The target is a TnsD family Tn7-like transposition protein from Enterobacteriaceae, possibly a single domain of it; in Tn7 itself, TnsD helps direct insertion to a specific chromosomal site.

Target sequence: SLPTKINIFTELLIKSMAVRGFSLASIAEKNSLSEGAVSSVISSCYGLCSWRKKCKKDSLRRRHKQKILRFIHNQSVSITRKLVKESCYASFYWLNKHECDWLNSCLPKTIRCYKNKRVDWSERDIISSSLINDVLSQGQYSMSLTSLDALLGGHGWLLKYRDKLPMTMILLRKMELIK

The binder is an antibody Fv, a heavy chain (H:) paired with a light chain (L:), and residues are numbered sequentially along each chain.

Starting design: VH: EVQLVQSGAEVKKPGASVKVSCKASGYSFIIYGHYWVRQAPGQGLEWIGEIDLFFGVENFNEKFKSRATLTVDTSTSTAYLELSSLRSEDTAVYYCARDGIDSYWGQGTLVTVSS VL: DIQMTQSPSSLSASVGDRVTITCKASQNINKYLAWFQQKPGKAPKGLIYSADNLQSGVPSRFSGSGSGTDFTLTISSLQPEDFATYYCQQSLGGLSTFGQGTKVEIK

Predicted complex (target, then binder):
Amino acid sequence: SLPTKINIFTELLIKSMAVRGFSLASIAEKNSLSEGAVSSVISSCYGLCSWRKKCKKDSLRRRHKQKILRFIHNQSVSITRKLVKESCYASFYWLNKHECDWLNSCLPKTIRCYKNKRVDWSERDIISSSLINDVLSQGQYSMSLTSLDALLGGHGWLLKYRDKLPMTMILLRKMELIK
Amino acid sequence: EVQLVQSGAEVKKPGASVKVSCKASGYSFIIYGHYWVRQAPGQGLEWIGEIDLFFGVENFNEKFKSRATLTVDTSTSTAYLELSSLRSEDTAVYYCARDGIDSYWGQGTLVTVSS
Amino acid sequence: DIQMTQSPSSLSASVGDRVTITCKASQNINKYLAWFQQKPGKAPKGLIYSADNLQSGVPSRFSGSGSGTDFTLTISSLQPEDFATYYCQQSLGGLSTFGQGTKVEIK
Repeated sequence: SLPTKINIFTELLIKSMAVRGFSLASIAEKNSLSEGAVSSVISSCYGLCSWRKKCKKDSLRRRHKQKILRFIHNQSVSITRKLVKESCYASFYWLNKHECDWLNSCLPKTIRCYKNKRVDWSERDIISSSLINDVLSQGQYSMSLTSLDALLGGHGWLLKYRDKLPMTMILLRKMELIK
Repeated sequence: EVQLVQSGAEVKKPGASVKVSCKASGYSFIIYGHYWVRQAPGQGLEWIGEIDLFFGVENFNEKFKSRATLTVDTSTSTAYLELSSLRSEDTAVYYCARDGIDSYWGQGTLVTVSS
Repeated sequence: DIQMTQSPSSLSASVGDRVTITCKASQNINKYLAWFQQKPGKAPKGLIYSADNLQSGVPSRFSGSGSGTDFTLTISSLQPEDFATYYCQQSLGGLSTFGQGTKVEIK
């Protein structure tokens, strides 16, 4: 009951409009077709869905940046990271995830993005084992596990992260503080 | 010599924000955790939160979690507490402290929140 | 939240007295407990870490004991400079709580 094929000229117009970023609704209206039929044509074109996703992301990036910049420009008081987050939640969240360095450049320089920073556990293991070795070299063999944890400002974290600290665990076993 | 030097006293109106700095010296900043405590006039000590770069941990007293932000600048060995949406009951002396075997405290920063 | 209960809330004592202050935790905190001294207008000063370890420069008349839920700070022979408010602090897991404080006054 439905035509099995869209004519070549309509197909080319759909693809042209899709590359230019027109919505499914707009393309469907222009060509007197359903959004499903338009979606099928777009999906049949290699790379077009990916291109449209990229263009949407670029557009979102620009809009979110503009919202942050407009908010900052309109403020008569000192800007804080918290104030921007509360006032421009959607833009702040999106930019923090996708453009963290840019967002930080717009805010006071003392704000750091620690949410995505990974701990270098090899470096931490070297440092913690070195500090414990220093304690041993000074003849302080009587220090408890909680005291050594406290040396690093820990609150049970030395054992919590034991799988990340193999050299440190070797020393703690040597000191008979763990099995 | 270990020292923690805090920024000066602040007077704020309700609804504003305050940012207190804590400059550390005499030790390796990244190794130790730094925490914040406040003390309202005539009251006891109230823990606000801690940031620990060595273990990658950040913890807050639930009471402050929505309003407090802890940040650091490792290039200047400075810790910061930012408290937003201030109320009159936030009037207190705010202290920074270094965690570890020997506890070291800043001199305190008086924050007064009044109409 | 782990609650810390100090007792007594205040006490009066004479120079030379043995003073005992206790803290109770609402759950097991192992030895993740510290004691602090605070004089009026001053920042707190650390006395004891990990329940029973004396901090550097703290006089030997101060001692701490306990593990689990019950902890004690003892001043073996009270000196004039020891009149202050004392606080315990638990820090297990990095979520810290202070006791309400114990004010030690001269009789």

This design sits on a surface built from helices and the loops between them. H:F55, in CDR-H2, lies among target W121, L152, W157 and Y161. Its neighbor H:F54 packs on R124, I127, S128 and L152, while H:D52 and H:V57 both rest on W157 and H:L53 packs on Y114. In CDR-H3, H:I101 packs on A150 and L151 and pairs backbone to backbone with A150. Target H155 sits in a polar cluster, hydrogen-bonded by H:E50, H:D99, L:S91 and L:G93. L:Y32 reaches T146, D149, H155 and G156, and L:S50 and L:N53 hydrogen-bond to T146 and S147. All structures and binding effects described here are computed, not measured, so whether any of these antibodies really binds is unknown.

The first step is the substitution H:E58I in CDR-H2, and it scores about level with the starting design, which is kept. H:E58 makes no steady contact with the target, whereas the isoleucine packs on target Y114. Replacing a charged side chain with a greasy one therefore adds a contact at the edge of the site, but the contact brings no predicted gain. Perhaps it is too peripheral to matter.

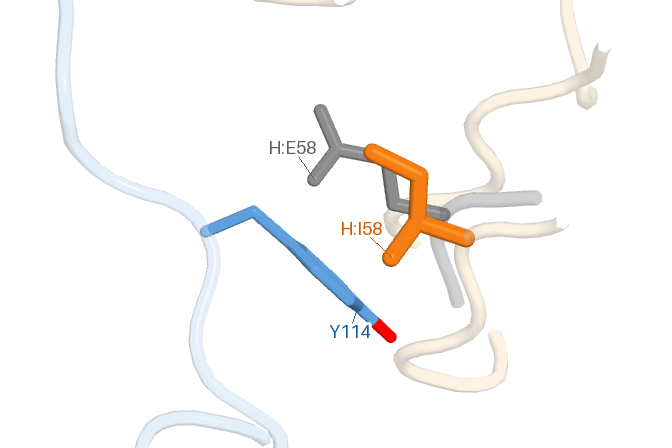
Close-up of H:E58I with target Y114, the old side chain in gray, the new one in orange and the target in blue. In every panel, a dashed line is a polar contact in that particular model; the text follows the consensus of the predictions, so the two can differ.

The next step, H:F55M, falls at the center of CDR-H2 and is predicted to be strongly damaging, so the starting design remains the best so far. The phenylalanine packs on W121, L152, W157 and Y161. With methionine there, the model no longer settles on a trustworthy docked arrangement, and no new contacts can be read. Methionine is also hydrophobic, so greasiness alone does not seem to be enough; a likely reason is the loss of a flat aromatic ring among aromatic neighbors.

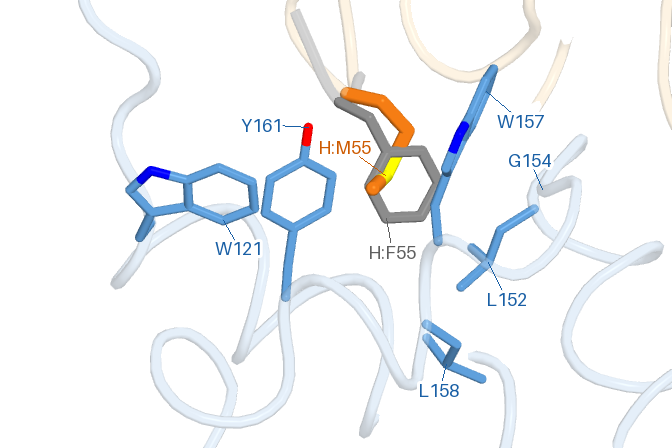
Close-up of H:F55M, laid onto the earlier design's pose, with target W121, L152, G154, W157, L158 and Y161.

H:F55W changes the same position and is computed to be neutral, and the starting design is carried forward. Tryptophan keeps the packing on W121, W157 and Y161, adds G154, L158 and L165, and its side chain hydrogen-bonds to the backbone of L152. Elsewhere, H:E50 loses its hydrogen bond to H155, H:F54 its packing on L152, and H:I101 its backbone pairing with A150. The larger ring is tolerated, probably because what it gains locally is offset by these losses.

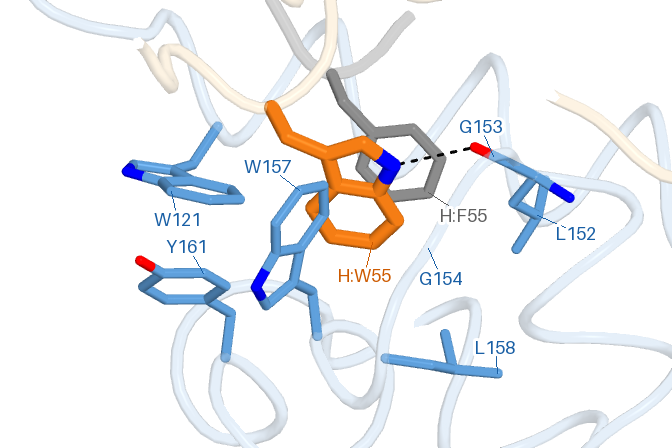
Close-up of H:F55W with target W121, L152, G153, G154, W157, L158 and Y161.

With H:F55K, the predicted affinity is far lower, and the best design so far is again unchanged. The aromatic packing of H:F55 gives way to a long, positively charged chain, and the model finds no binding arrangement it can trust. Lysine offers no ring to lie against W121, W157 and Y161, and placing its charge in such a greasy spot is probably costly.

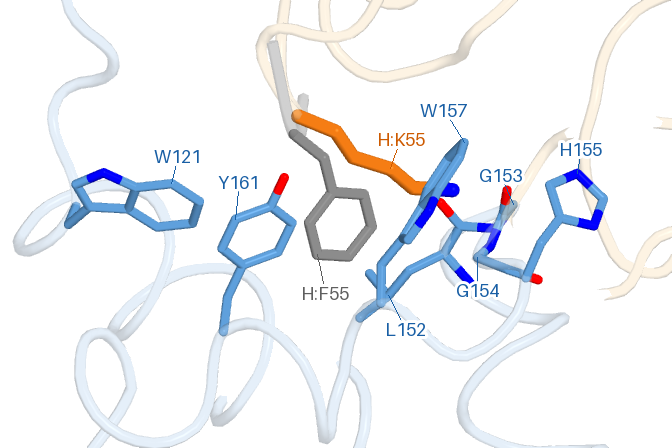
Close-up of H:F55K, laid onto the earlier design's pose, with target W121, L152, G153, G154, H155, W157 and Y161.

The following step combines four substitutions, H:E50L, H:F55V, H:D99H and L:G94S, and together they score far below the starting design, which stays in place. Before the change, H:E50 and H:D99 each hydrogen-bond to H155, H:F55 fills its aromatic site, and L:G94 only brushes H155 and W157. Afterward, none of the four positions has a reliable placement. The set removes two polar partners of H155 and an aromatic ring at once, which may explain the collapse, but the effect cannot be divided among the four.

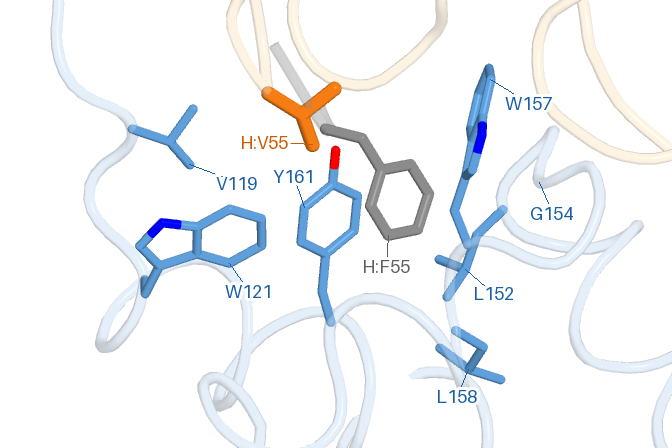
Close-up of H:F55V, laid onto the earlier design's pose, with target V119, W121, L152, G154, W157, L158 and Y161.

H:I101R, in CDR-H3, is predicted to be advantageous and becomes the best design so far. The isoleucine packs on A150 and L151 and pairs with the A150 backbone. Arginine keeps all of that, and its side chain adds hydrogen bonds to S147, both to the backbone and to the side chain. The pose shifts, and L:N53 gives up its own bond to S147. The benefit plausibly comes from a long chain that can pack along its length and still offer a polar end.

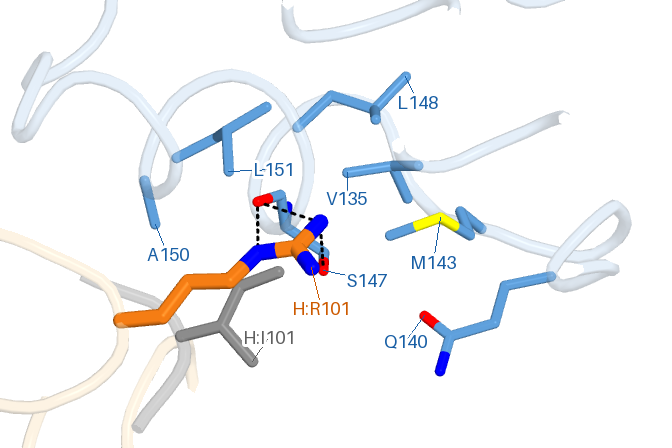
Close-up of H:I101R with target V135, Q140, M143, S147, L148, A150 and L151.

From this new background, H:R101E is computed to be highly unfavorable, so H:R101 is retained. Glutamate preserves only the backbone pairing with A150; the hydrogen bonds to S147 and the packing on A150 and L151 disappear as the pose moves. Both side chains are charged, so charge as such is not what helps here. The shorter glutamate probably cannot cover the same surface.

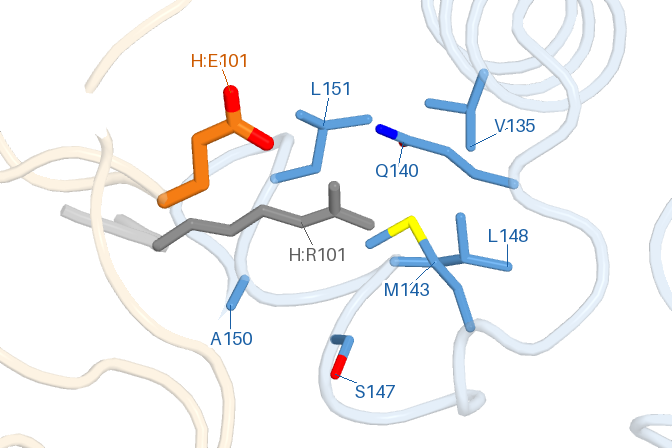
Close-up of H:R101E with target V135, Q140, M143, S147, L148, A150 and L151.

H:D52N, back in CDR-H2, scores above the previous best and is carried forward with H:I101R. Aspartate packs on W157; asparagine does the same and also hydrogen-bonds through its side chain to the backbone of G153. The pose shifts again. L:S50 now engages S147, while H:R101 loses its hydrogen bonds there and H:D99 its packing on G153. A neutral amide of nearly the same size as the acid seems to suit the spot beside W157 and the glycine loop, although the rearrangement elsewhere may contribute.

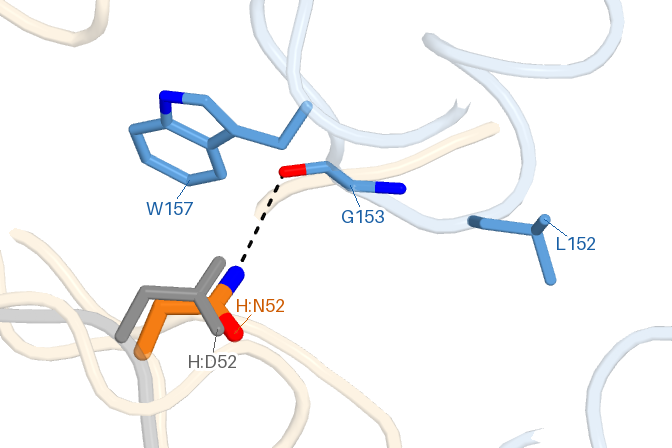
Close-up of H:D52N with target L152, G153 and W157.

H:Y32V, in CDR-H1, has a predicted effect close to zero, and the best design so far keeps its tyrosine. That tyrosine only grazes L151, and the smaller valine only grazes L151 and L152. Around it, contacts trade places: H:N52 gains a bond to the backbone of L152 and H:R101 recovers one to the backbone of S147, while L:S50 loses its contacts with S147. The simplest inference is that a side chain with so little contact has little to lose.

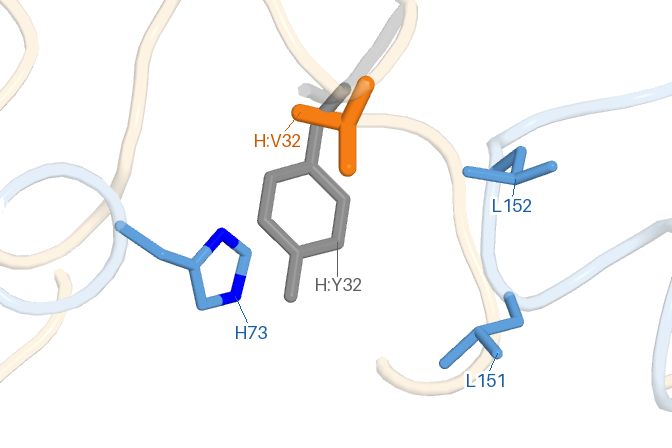
Close-up of H:Y32V, with the old binder laid onto the new pose, and target H73, L151 and L152.

H:V57P, in CDR-H2, is predicted to be severely damaging, and the best design so far keeps its valine. H:V57 packs on W157, and proline makes no steady contact. The harm spreads: H:F55 loses W121 and Y161, and L:S50 loses a hydrogen bond to S147, although the backbone of H:G56 picks up one to R118. Proline's rigid ring restricts the backbone, which probably disturbs the loop that positions H:F55.

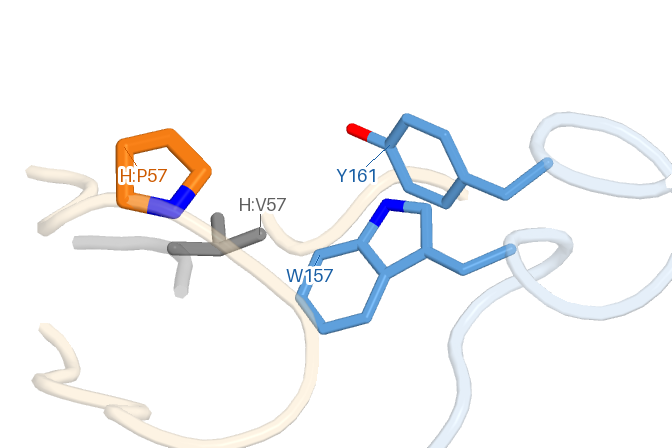
Close-up of H:V57P with target W157 and Y161.

The next step makes four substitutions together, H:Y32V, L:S50P, L:N53R and L:L92N, and the set scores above the best design so far and replaces it. H:V32 and L:N92 touch the target as lightly as the residues they replace. L:P50 exchanges polar contacts with S147 for packing on T146, and L:R53 has no steady contact where L:N53 had bonded to S147. The pose shifts, and H:E50 now packs on W157, H:V72 on Y114 and H:D99 on H155. H:Y32V was neutral by itself on this same background, so the gain more likely involves the light-chain changes, but nothing separates them. The local contacts alone do not explain it.

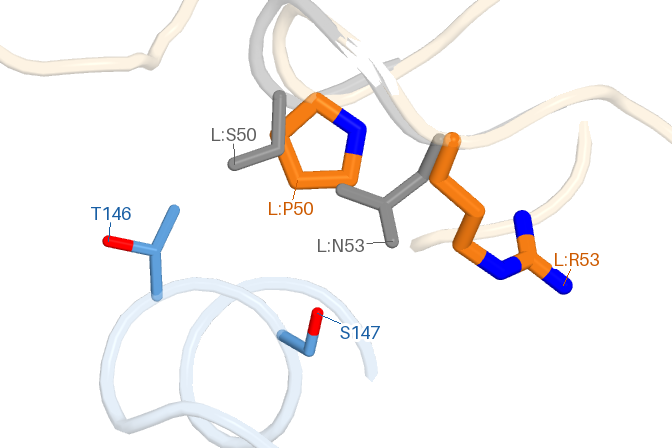
Close-up of L:S50P and L:N53R, with the old binder laid onto the new pose, and target T146 and S147.

On that design, H:G26H, H:L53W, H:F55S and H:R101M are introduced together, and the predicted affinity is much lower, so none is kept. H:G26 has no steady contact, but the other three do: H:L53 with Y114 and R124, H:F55 with the aromatic cluster, and H:R101 with A150 and L151. After the change, the model places none of them reliably. Serine is small and polar where H:F55 had supplied a large ring, a probable contributor, though the others cannot be excluded.

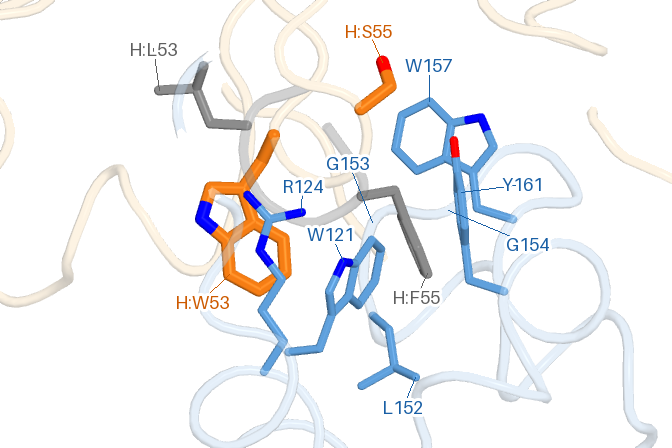
Close-up of H:F55S and H:L53W with target W121, R124, L152, G153, G154, W157 and Y161.

H:N52Y is computed to be very unfavorable, leaving asparagine in the best design so far. Tyrosine still packs on W157 and adds G153, but the hydrogen bond to the G153 backbone is gone. H:E50 also loses W157, H:L53 its backbone bond to R124, and H:F55 its contact with G154. The much bulkier ring probably pushes the neighboring residues out of place.

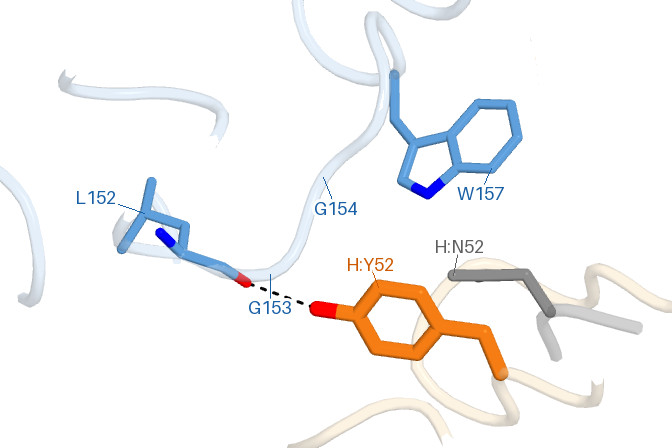
Close-up of H:N52Y with target L152, G153, G154 and W157.

Another four-part step, H:N52M, H:F54I, H:G100L and L:Y32N, scores far below the best design so far, which is unchanged. H:N52 holds G153 and W157, H:F54 packs on R124, I127 and L152, and L:Y32 packs widely and hydrogen-bonds to D149 and G156; H:G100 only skims A150 and G153. No confident placement survives at any of the four. Two aromatic rings are lost together, which is a plausible cause, but the blame cannot be assigned to any one change.

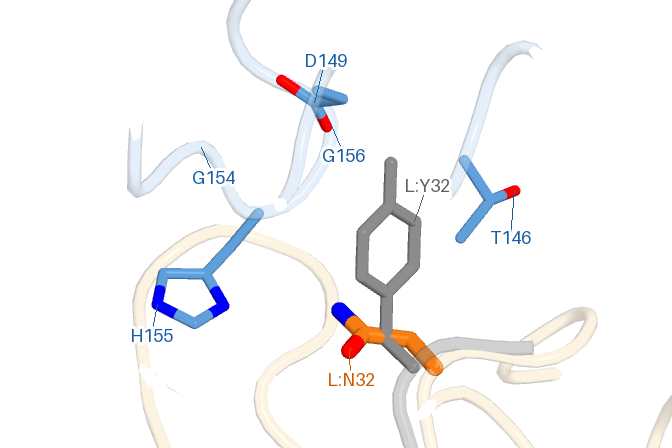
Close-up of L:Y32N, laid onto the earlier design's pose, with target T146, D149, G154, H155 and G156.

L:I29V, in CDR-L1, is predicted to be tolerated, with no meaningful change, and the best design so far keeps its isoleucine. Neither side chain has a steady contact with the target. The two are also close in size and equally greasy, so a flat result is unsurprising.

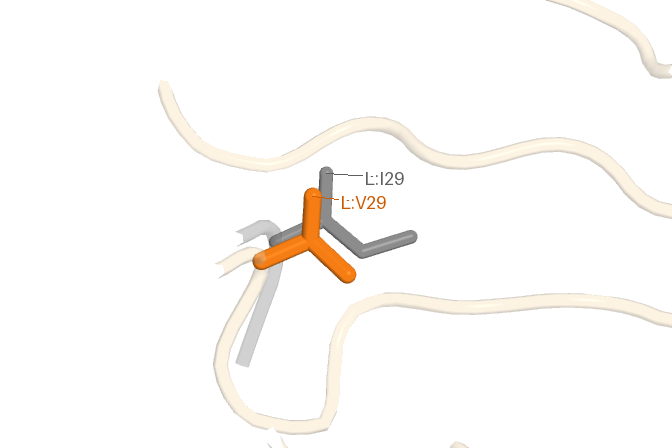
Close-up of L:I29V, where no target residue is close enough to be drawn.

H:V57P appears again, now on the background with the altered light chain, and the predicted effect is once more strongly negative; valine stays. Proline only skims R118, W157 and Y161. H:F55 loses W121, H:L53 loses Y114 and H:E50 loses W157, while new backbone bonds from H:N52 and H:G56 to R118 do not compensate. The same inference holds on both backgrounds: a rigid residue here probably disturbs the loop.

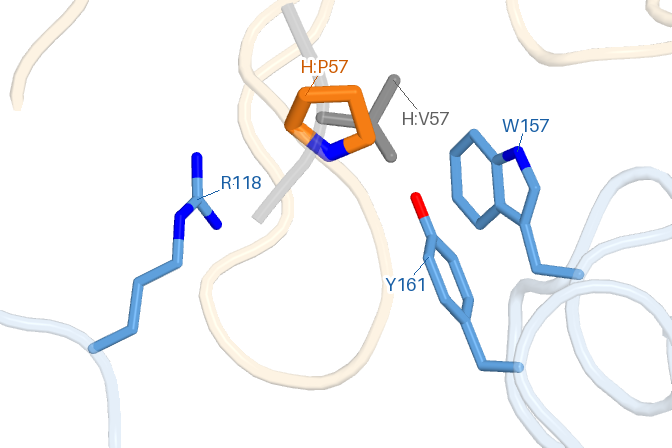
Close-up of H:V57P with target R118, W157 and Y161.

The overall best design carries H:Y32V, H:D52N, H:I101R, L:S50P, L:N53R and L:L92N, and is predicted to bind far better than the starting design.

Best design: VH: EVQLVQSGAEVKKPGASVKVSCKASGYSFIIVGHYWVRQAPGQGLEWIGEINLFFGVENFNEKFKSRATLTVDTSTSTAYLELSSLRSEDTAVYYCARDGRDSYWGQGTLVTVSS VL: DIQMTQSPSSLSASVGDRVTITCKASQNINKYLAWFQQKPGKAPKGLIYPADRLQSGVPSRFSGSGSGTDFTLTISSLQPEDFATYYCQQSNGGLSTFGQGTKVEIK

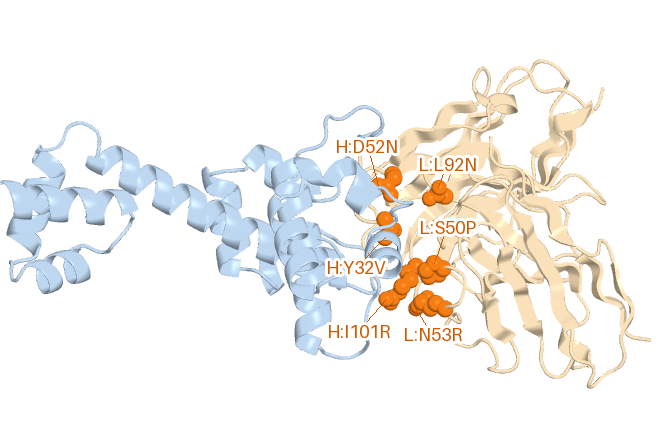
The whole final complex, target in pale blue and binder in pale orange, with the side chains that differ from the start shown as orange spheres.

For this target, the predictions favor a binder that anchors CDR-H2 on the aromatic patch of W121, W157 and Y161. H:55 wants a large aromatic side chain: phenylalanine and tryptophan score alike, methionine and lysine do badly on their own, and valine and serine appear only in failing groups. H:57 favors valine and is a place to avoid proline. At H:52, a compact, neutral, polar asparagine is preferred to aspartate, and bulky tyrosine is best avoided. H:101 favors a long side chain that packs on A150 and L151, with arginine ahead of isoleucine and glutamate far behind arginine.

Other advice is less certain. The polar contacts around H155, from H:D99, L:S91 and L:G93, and the broad contacts of L:Y32 persist in the best design and seem worth keeping, but the changes at H:D99 and L:Y32 were made only within groups, and L:S91 and L:G93 were never changed. Proline at L:50 belongs to a favorable set without being proven favorable itself. Positions with little or no contact, such as H:32, H:58 and L:29, tolerate the single changes modelled there, so they offer freedom but little predicted gain. Finally, a new contact is not a gain in itself: what it displaces elsewhere matters as much.